Engineering an antibody Fv against a Salibacterium halotolerans transposase/invertase

The target is a transposase/invertase of the TIGR01784 family from Salibacterium halotolerans, possibly a single domain of it: MMRKPEGDKVVEIMVSYEKEGLDKGLEQGLEQGKKQGKEINKIETASAMLKKDMDVPLIAEITGLPFKDIIRLKEK

The starting antibody Fv is: VH: QVQLQESGGGLVQPRGSLKLSCAASGFTFSKFWMNWVRQAPGKGLEWVARIENKKYGYATYYADSVRDRFTISRDDSQSMLYLQMNNLKTEDTGIYYCVRTLDNNYADYWGQGTTLTVSS VL: DIQLTQSPSSLAVSAGEKVTMNCKSSQNLDDDDDEGSNLAWYRQKPGQSPKLLIYWLKYRLSGVPDRFTGSGSGTDFTLTISSVQAEDLAVYYCKQNGYPYTFGGGTKLEIK

Computed backbone of the complex, before any changes:
């Protein structure tokens, strides 16, 4: 039965911490990218609905954007 | 089509109780804040109560004139809004409208109303 | 609570005339971050429930004719009907959208 040297166990622990940190960073980055992508799509959708002369209350209901954000888009 | 249909109005004696209902359809009811607004005969509009959606913890708010006598509630699974009215007064007489609002308090759709008469 | 006072309480005009009605708020309604005010106008025709006409001070809801114009700032607001038609017979209410939201007492418009 072979046992790992004590130094190899420390290296395994350090690699595990680095992998966990990297995985958390990737998960956070992907989630942030998803949120940004959803927000951009809502704004583009709201802008298209404004071009069609749709009412701001209806746009807010459909897109979920805050009412004031849609007012700002309309006033540009 | 958005529909709000109130029911349960009638003639009640002072200090009596009555429960109003409002059936909602044609929209995602659970997304909206819901309100009761009343109108005394020949008079203007008075906000009565609001119940917020699940995102806002179903918080309830009341006009001072009805606080502690009226209870607003909702059932999102049945798309129903309710108003339990206790210790009714002649001043409560009027048409009661079921009203939806967004988080900006725009009352963009109103029901047809149900009439409450509080009279001896 | 914010009080809204409408004037006149009633008026009668002939078809085709210009109508101006006022709404005065007990508090400033201007938005701190954006130009405009969170004030709305509603129309209640005889025997009907109120209908939203104008939101955010000046924007007409779809289907509202362009003869209806909302304007104002601060505490003073106006609804103007540039050429009144018979179908405009109604009571008009202003509403502020703060908490708790409140309505003006209404202006009754009659057509001679």

Binder residues carry the label VH or VL, and all others belong to the target. Numbering is sequential along each chain and follows no antibody scheme. None of these designs has been made or assayed; all structures and binding outcomes are computed.

The site is mostly helical, with a hydrophobic patch of V56, P57, F67 and I71 bordered by charged residues. In the starting design, VL Y55, VL W56 and VL Y59 cover this patch, while VH N104 and VH Y106 rest against F67. At the border, VL D31 pairs with K68, VL D34 with R72 and VH R100 with E61, and VL S62 hydrogen-bonds to D55. This design is the first lead.

1. With VH F27R and VL S62K, predicted affinity is far lower than at the start. VH F27 only grazes E61, but VL S62 hydrogen-bonds to D55 through both backbone and side chain. Lysine offers a complementary charge, yet may be too long for that close fit. The design has no reliable pose, so neither change can be singled out.

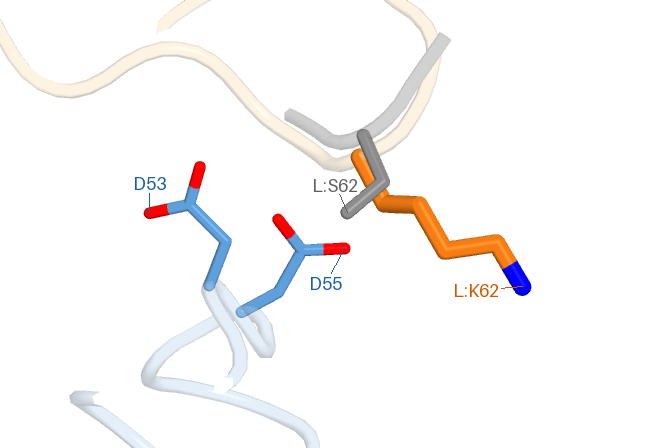
VL S62K is laid onto the earlier pose beside target D53 and D55, with the old side chain gray, the new one orange and target residues blue. Only one of the repeated predictions is pictured each time, with dashes for its possible hydrogen bonds; the description keeps to bonds found in a majority of the models.

2. VH K31N with VL E35D is predicted to be tolerated, with no gain over the current lead. The hydrogen bond from VH K31 to the backbone of E61 disappears, which suggests that it contributes little. Either acid at VL 35 makes only glancing contact with E75.

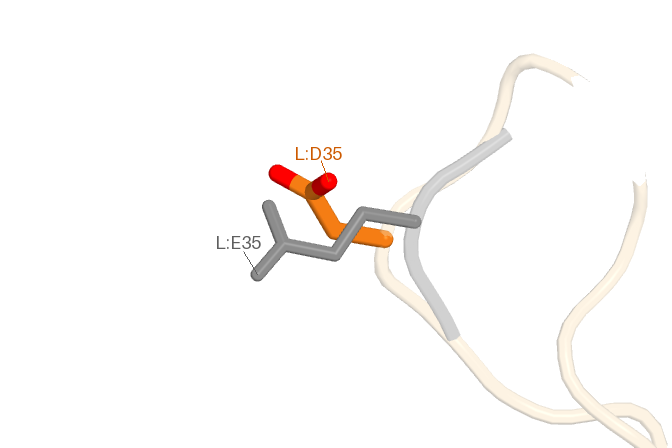
VL E35D is shown, with no target residue near enough to draw.

3. The design carrying VL D33E and VL D34V is predicted to bind better, and becomes the current lead. VL D33 scarcely reaches R72, whereas the longer glutamate forms a salt bridge with K68. Valine at VL 34 gives up the salt bridge to R72 but lies against K68, I71 and R72. VL D31 also gains packing on K68, though VL E35 now sits near the like-charged E75. Lysine and arginine have hydrocarbon stems and charged tips, so an acid beside a nonpolar residue plausibly suits both parts.

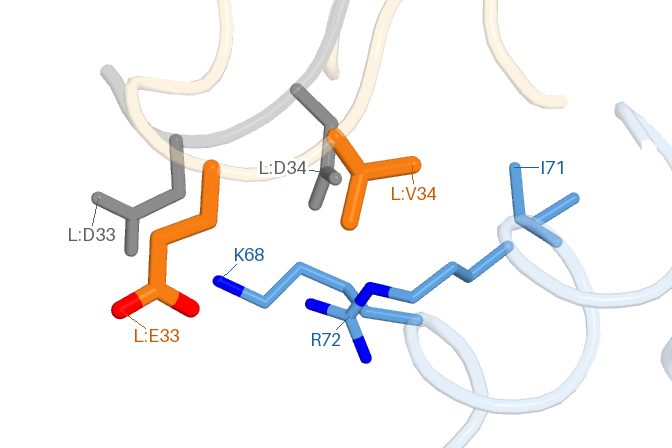
VL D33E and VL D34V appear with target K68, I71 and R72.

4. Predicted affinity is essentially unchanged by VH Y106P with VL E35D, and the current lead stands. Proline rests on F67 as tyrosine does, and VH N105 replaces VH N104 against that ring. VL V34 loses contact with R72, and the shorter acid at VL 35 remains close to E75.

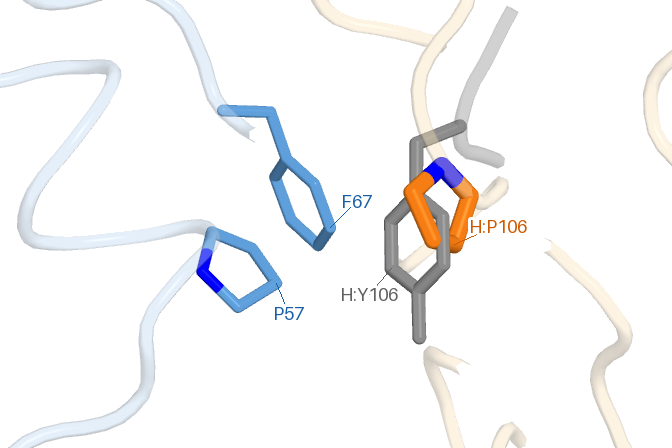
VH Y106P is shown beside target P57 and F67.

5. Pairing VH D103E with VH Y106P is likewise predicted to be tolerated without benefit. Neither acid at VH 103 holds a steady contact. Proline again keeps the contact with F67, and VH N105 again takes over from VH N104, suggesting that proline rearranges this part of CDR-H3.

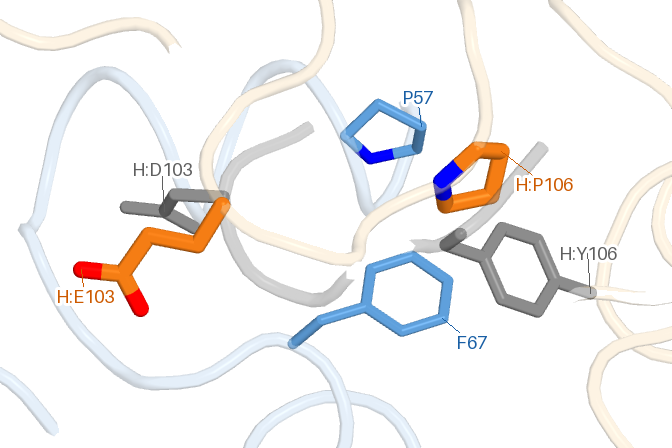
VH D103E and VH Y106P appear with target P57 and F67.

6. VL E35D together with VL N38G is predicted to be advantageous, and both enter the current lead. The contacts do not explain the gain: VL 35 stays near E75, and VL 38 has no steady contact before or after. Glycine may let CDR-L1 settle more comfortably, but it is not tested alone.

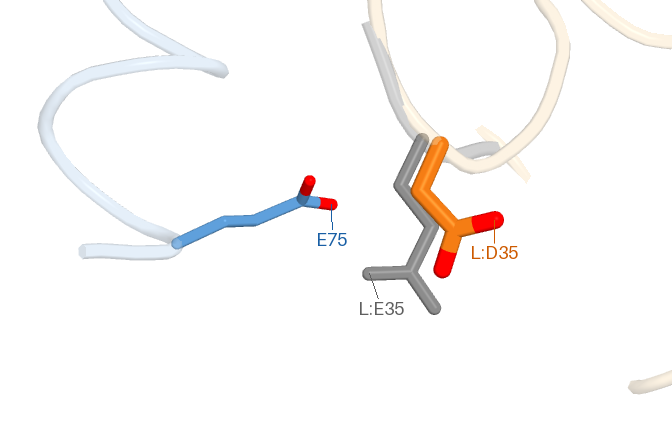
VL E35D is shown with target E75.

7. With VH F32N and VH L102F, the design is expected to be a weaker binder than the current lead. VH F32 lies against E61, which asparagine hardly reaches, and the contact at VH 102 moves from A60 to P57. The VH K31 hydrogen bond is lost, as are the contacts of VL E33 and VL W56 with K68. Moving aromatic bulk between these positions may therefore disturb the seating of both chains.

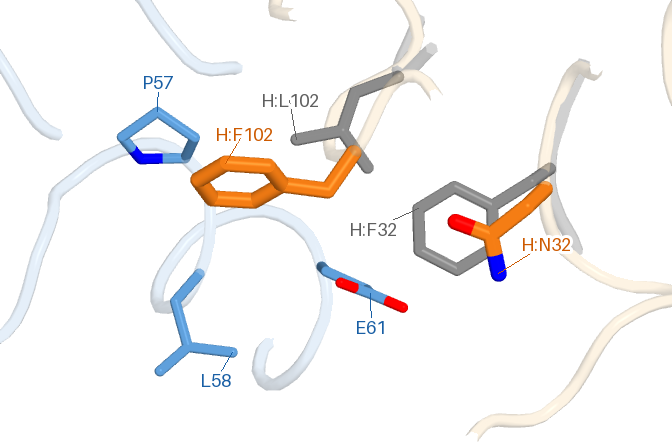
VH F32N and VH L102F appear with target P57, L58 and E61, the old binder laid onto the new pose.

8. VH N104G and VH D108Y give lower predicted affinity. Glycine loses most of the asparagine's contact with F67. At VH 108, a marginal contact with P57 gives way to equally marginal ones with D55 and E61. The pose shifts, bringing VH N105 onto P57 and breaking the VH K31 hydrogen bond, and the new contacts apparently fail to compensate.

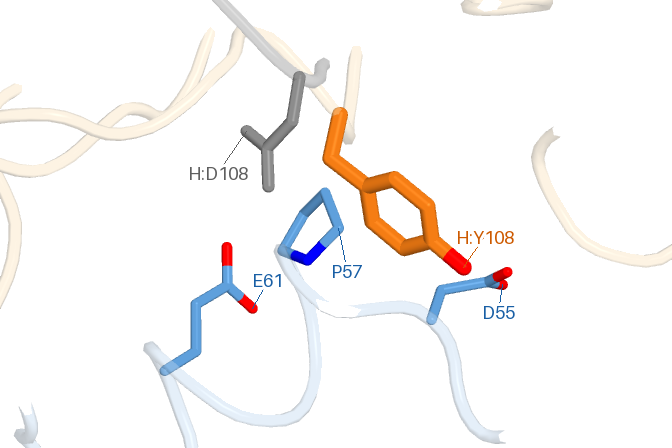
VH D108Y is shown with target D55, P57 and E61.

9. The combination of VH D103N and VL V34D is predicted to bind far worse, and yields no dependable pose. In the current lead, VH D103 hydrogen-bonds to the backbone of F67 and VL V34 lies against I71. Asparagine may weaken that bond, and aspartate is a poor partner for isoleucine. The starting design does dock with VL D34, however, so that reversal alone is an incomplete explanation.

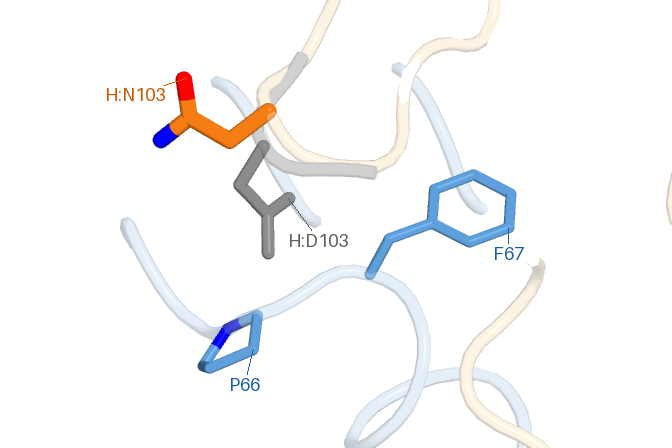
VH D103N is laid onto the earlier pose beside target P66 and F67.

10. VH Y106L with VL Y59G is predicted to be severely damaging. Leucine keeps the contact with P57 but loses F67. Glycine removes a ring that lies against I71 and K74 and a hydroxyl that bonds to E75, and the VH K31 hydrogen bond also goes. New contacts from VH L102 to F67 and from the VL D35 backbone to E75 seem a poor exchange for the two tyrosines.

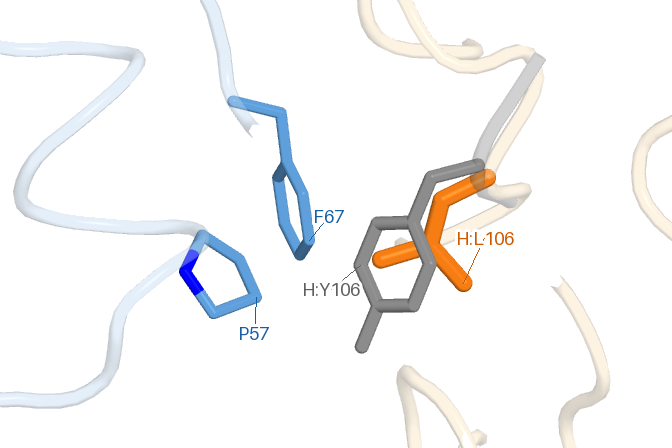
VH Y106L is shown beside target P57 and F67.

11. With VL Y55K and VL S62R, predicted affinity is far lower, and the binder cannot be placed with confidence. VL Y55, a framework residue, covers V56, P57 and F67 and hydrogen-bonds to the backbone of V56, so lysine would bring charge onto the hydrophobic patch. As in design 1, a long basic residue also replaces the serine that holds D55. Either change could be responsible.

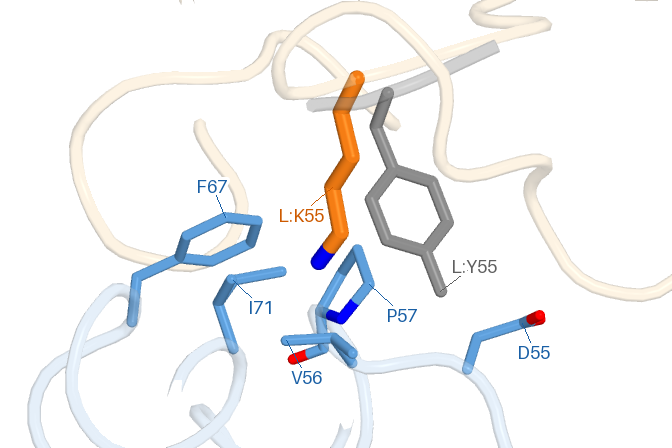
VL Y55K is laid onto the earlier pose among target D55, V56, P57, F67 and I71.

12. The design with VH W33Y and VH Y106P is expected to be a stronger binder, and becomes the current lead. Proline retains the contacts with P57 and F67, while VH 33 has no steady contact in either form. The pose shifts so that VH N104 meets K68, and VH N105 rests on P57 and hydrogen-bonds to its backbone. A better-seated CDR-H3 is a plausible cause. Since proline brings no gain in designs 4 and 5, the benefit may depend on VH W33Y or on the changes kept from design 6.

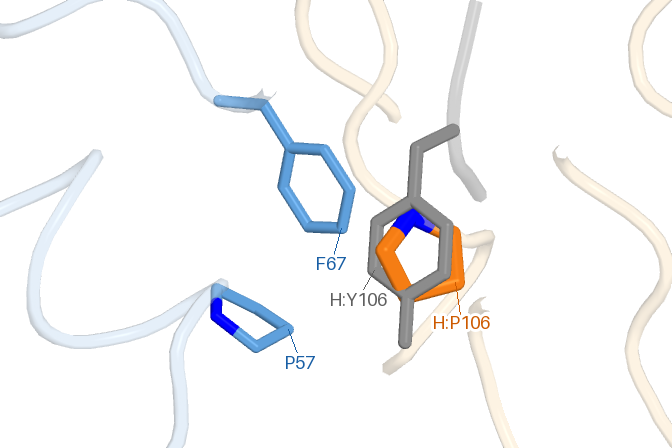
VH Y106P appears with target P57 and F67.

13. VH E52R and VL Y99D leave predicted affinity about level and are not carried forward. Neither position touches the target steadily before or after, which probably explains why such large changes in chemistry matter so little.

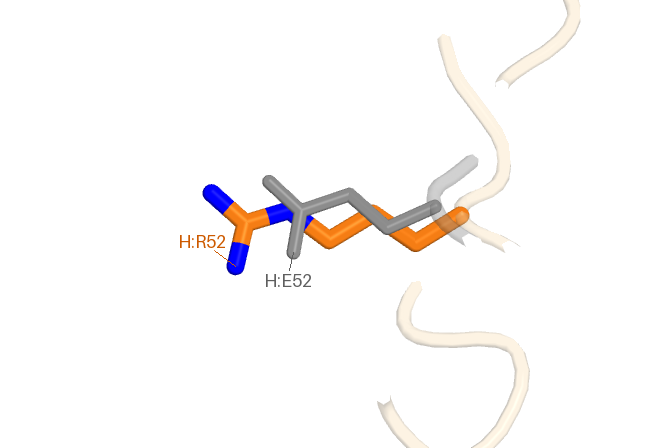
VH E52R is shown, with no target residue near enough to draw.

14. VH F32L with VH P106R is predicted to bind far worse, leaving no trustworthy pose. In the current lead, VH F32 lies against E61 and VH P106 against P57 and F67. Arginine would put a long, charged side chain on that nonpolar surface and release the backbone constraint of proline. Losing the ring at VH 32 may also contribute, as it may in design 7.

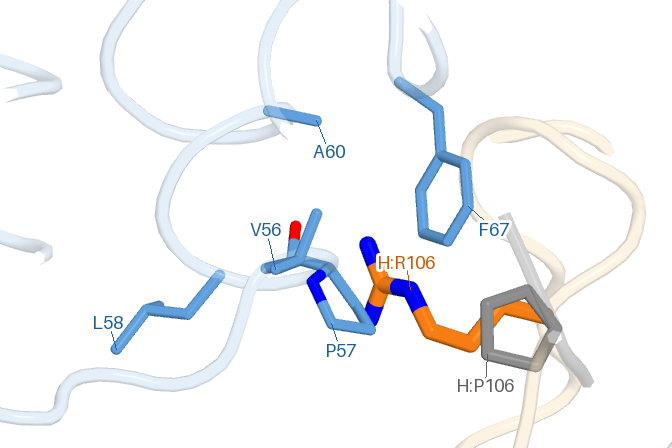
VH P106R is laid onto the earlier pose among target V56, P57, L58, A60 and F67.

15. For VH T101V with VH A107G, predicted affinity is lower. Neither position makes a steady contact in either design, yet the pose shifts. VH L102 gains A60 and E61, but VH N104 leaves K68, VH N105 loses its hydrogen bond, and VH P106 leaves P57. The original residues probably help to hold CDR-H3 in shape.

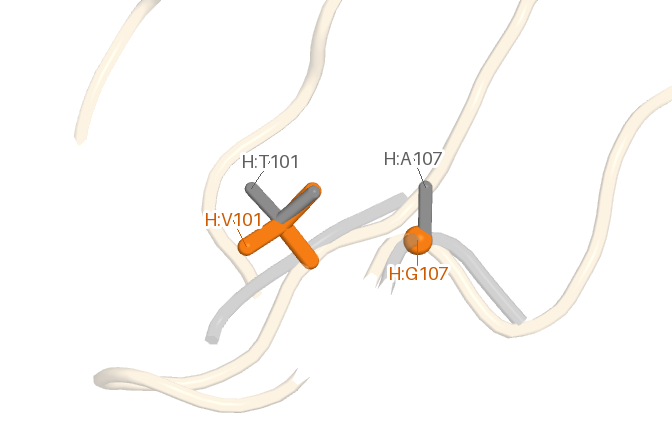
VH T101V and VH A107G are shown, with no target residue near enough to draw.

The best design overall is design 12: VH: QVQLQESGGGLVQPRGSLKLSCAASGFTFSKFYMNWVRQAPGKGLEWVARIENKKYGYATYYADSVRDRFTISRDDSQSMLYLQMNNLKTEDTGIYYCVRTLDNNPADYWGQGTTLTVSS VL: DIQLTQSPSSLAVSAGEKVTMNCKSSQNLDDDEVDGSGLAWYRQKPGQSPKLLIYWLKYRLSGVPDRFTGSGSGTDFTLTISSVQAEDLAVYYCKQNGYPYTFGGGTKLEIK

It carries VH W33Y and VH Y106P, together with VL D33E, VL D34V, VL E35D and VL N38G. Its predicted affinity is far higher than that of the starting design, and its interface is modelled with moderate confidence.

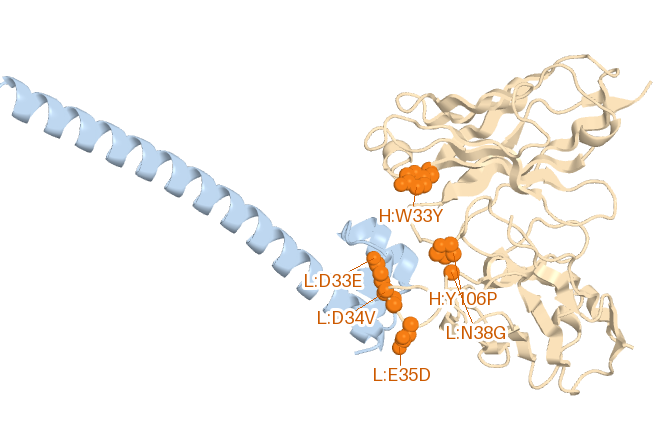
The final complex shows the target in pale blue and the binder in pale orange, with side chains that differ from the start as orange spheres.

For this target, the predictions favor nonpolar cover over the hydrophobic patch: aromatic rings at VL 55, 56 and 59, valine at VL 34, and proline or tyrosine at VH 106. Around the patch they favor acids at VL 31 and 33 facing K68 and R72, serine at VL 62 against D55, and VH R100 and VH F32 against E61. The asparagines at VH 104 and 105 add contacts with F67, K68 and P57, apparently supported by VH T101 and VH A107.

Because the changes come in pairs, advice on any single position is an inference. The predictions argue against placing charge on the patch, putting long basic residues at VL 62, removing the rings at VH 32, VL 55 or VL 59, and disturbing the residues that shape CDR-H3, even those with no steady contact of their own.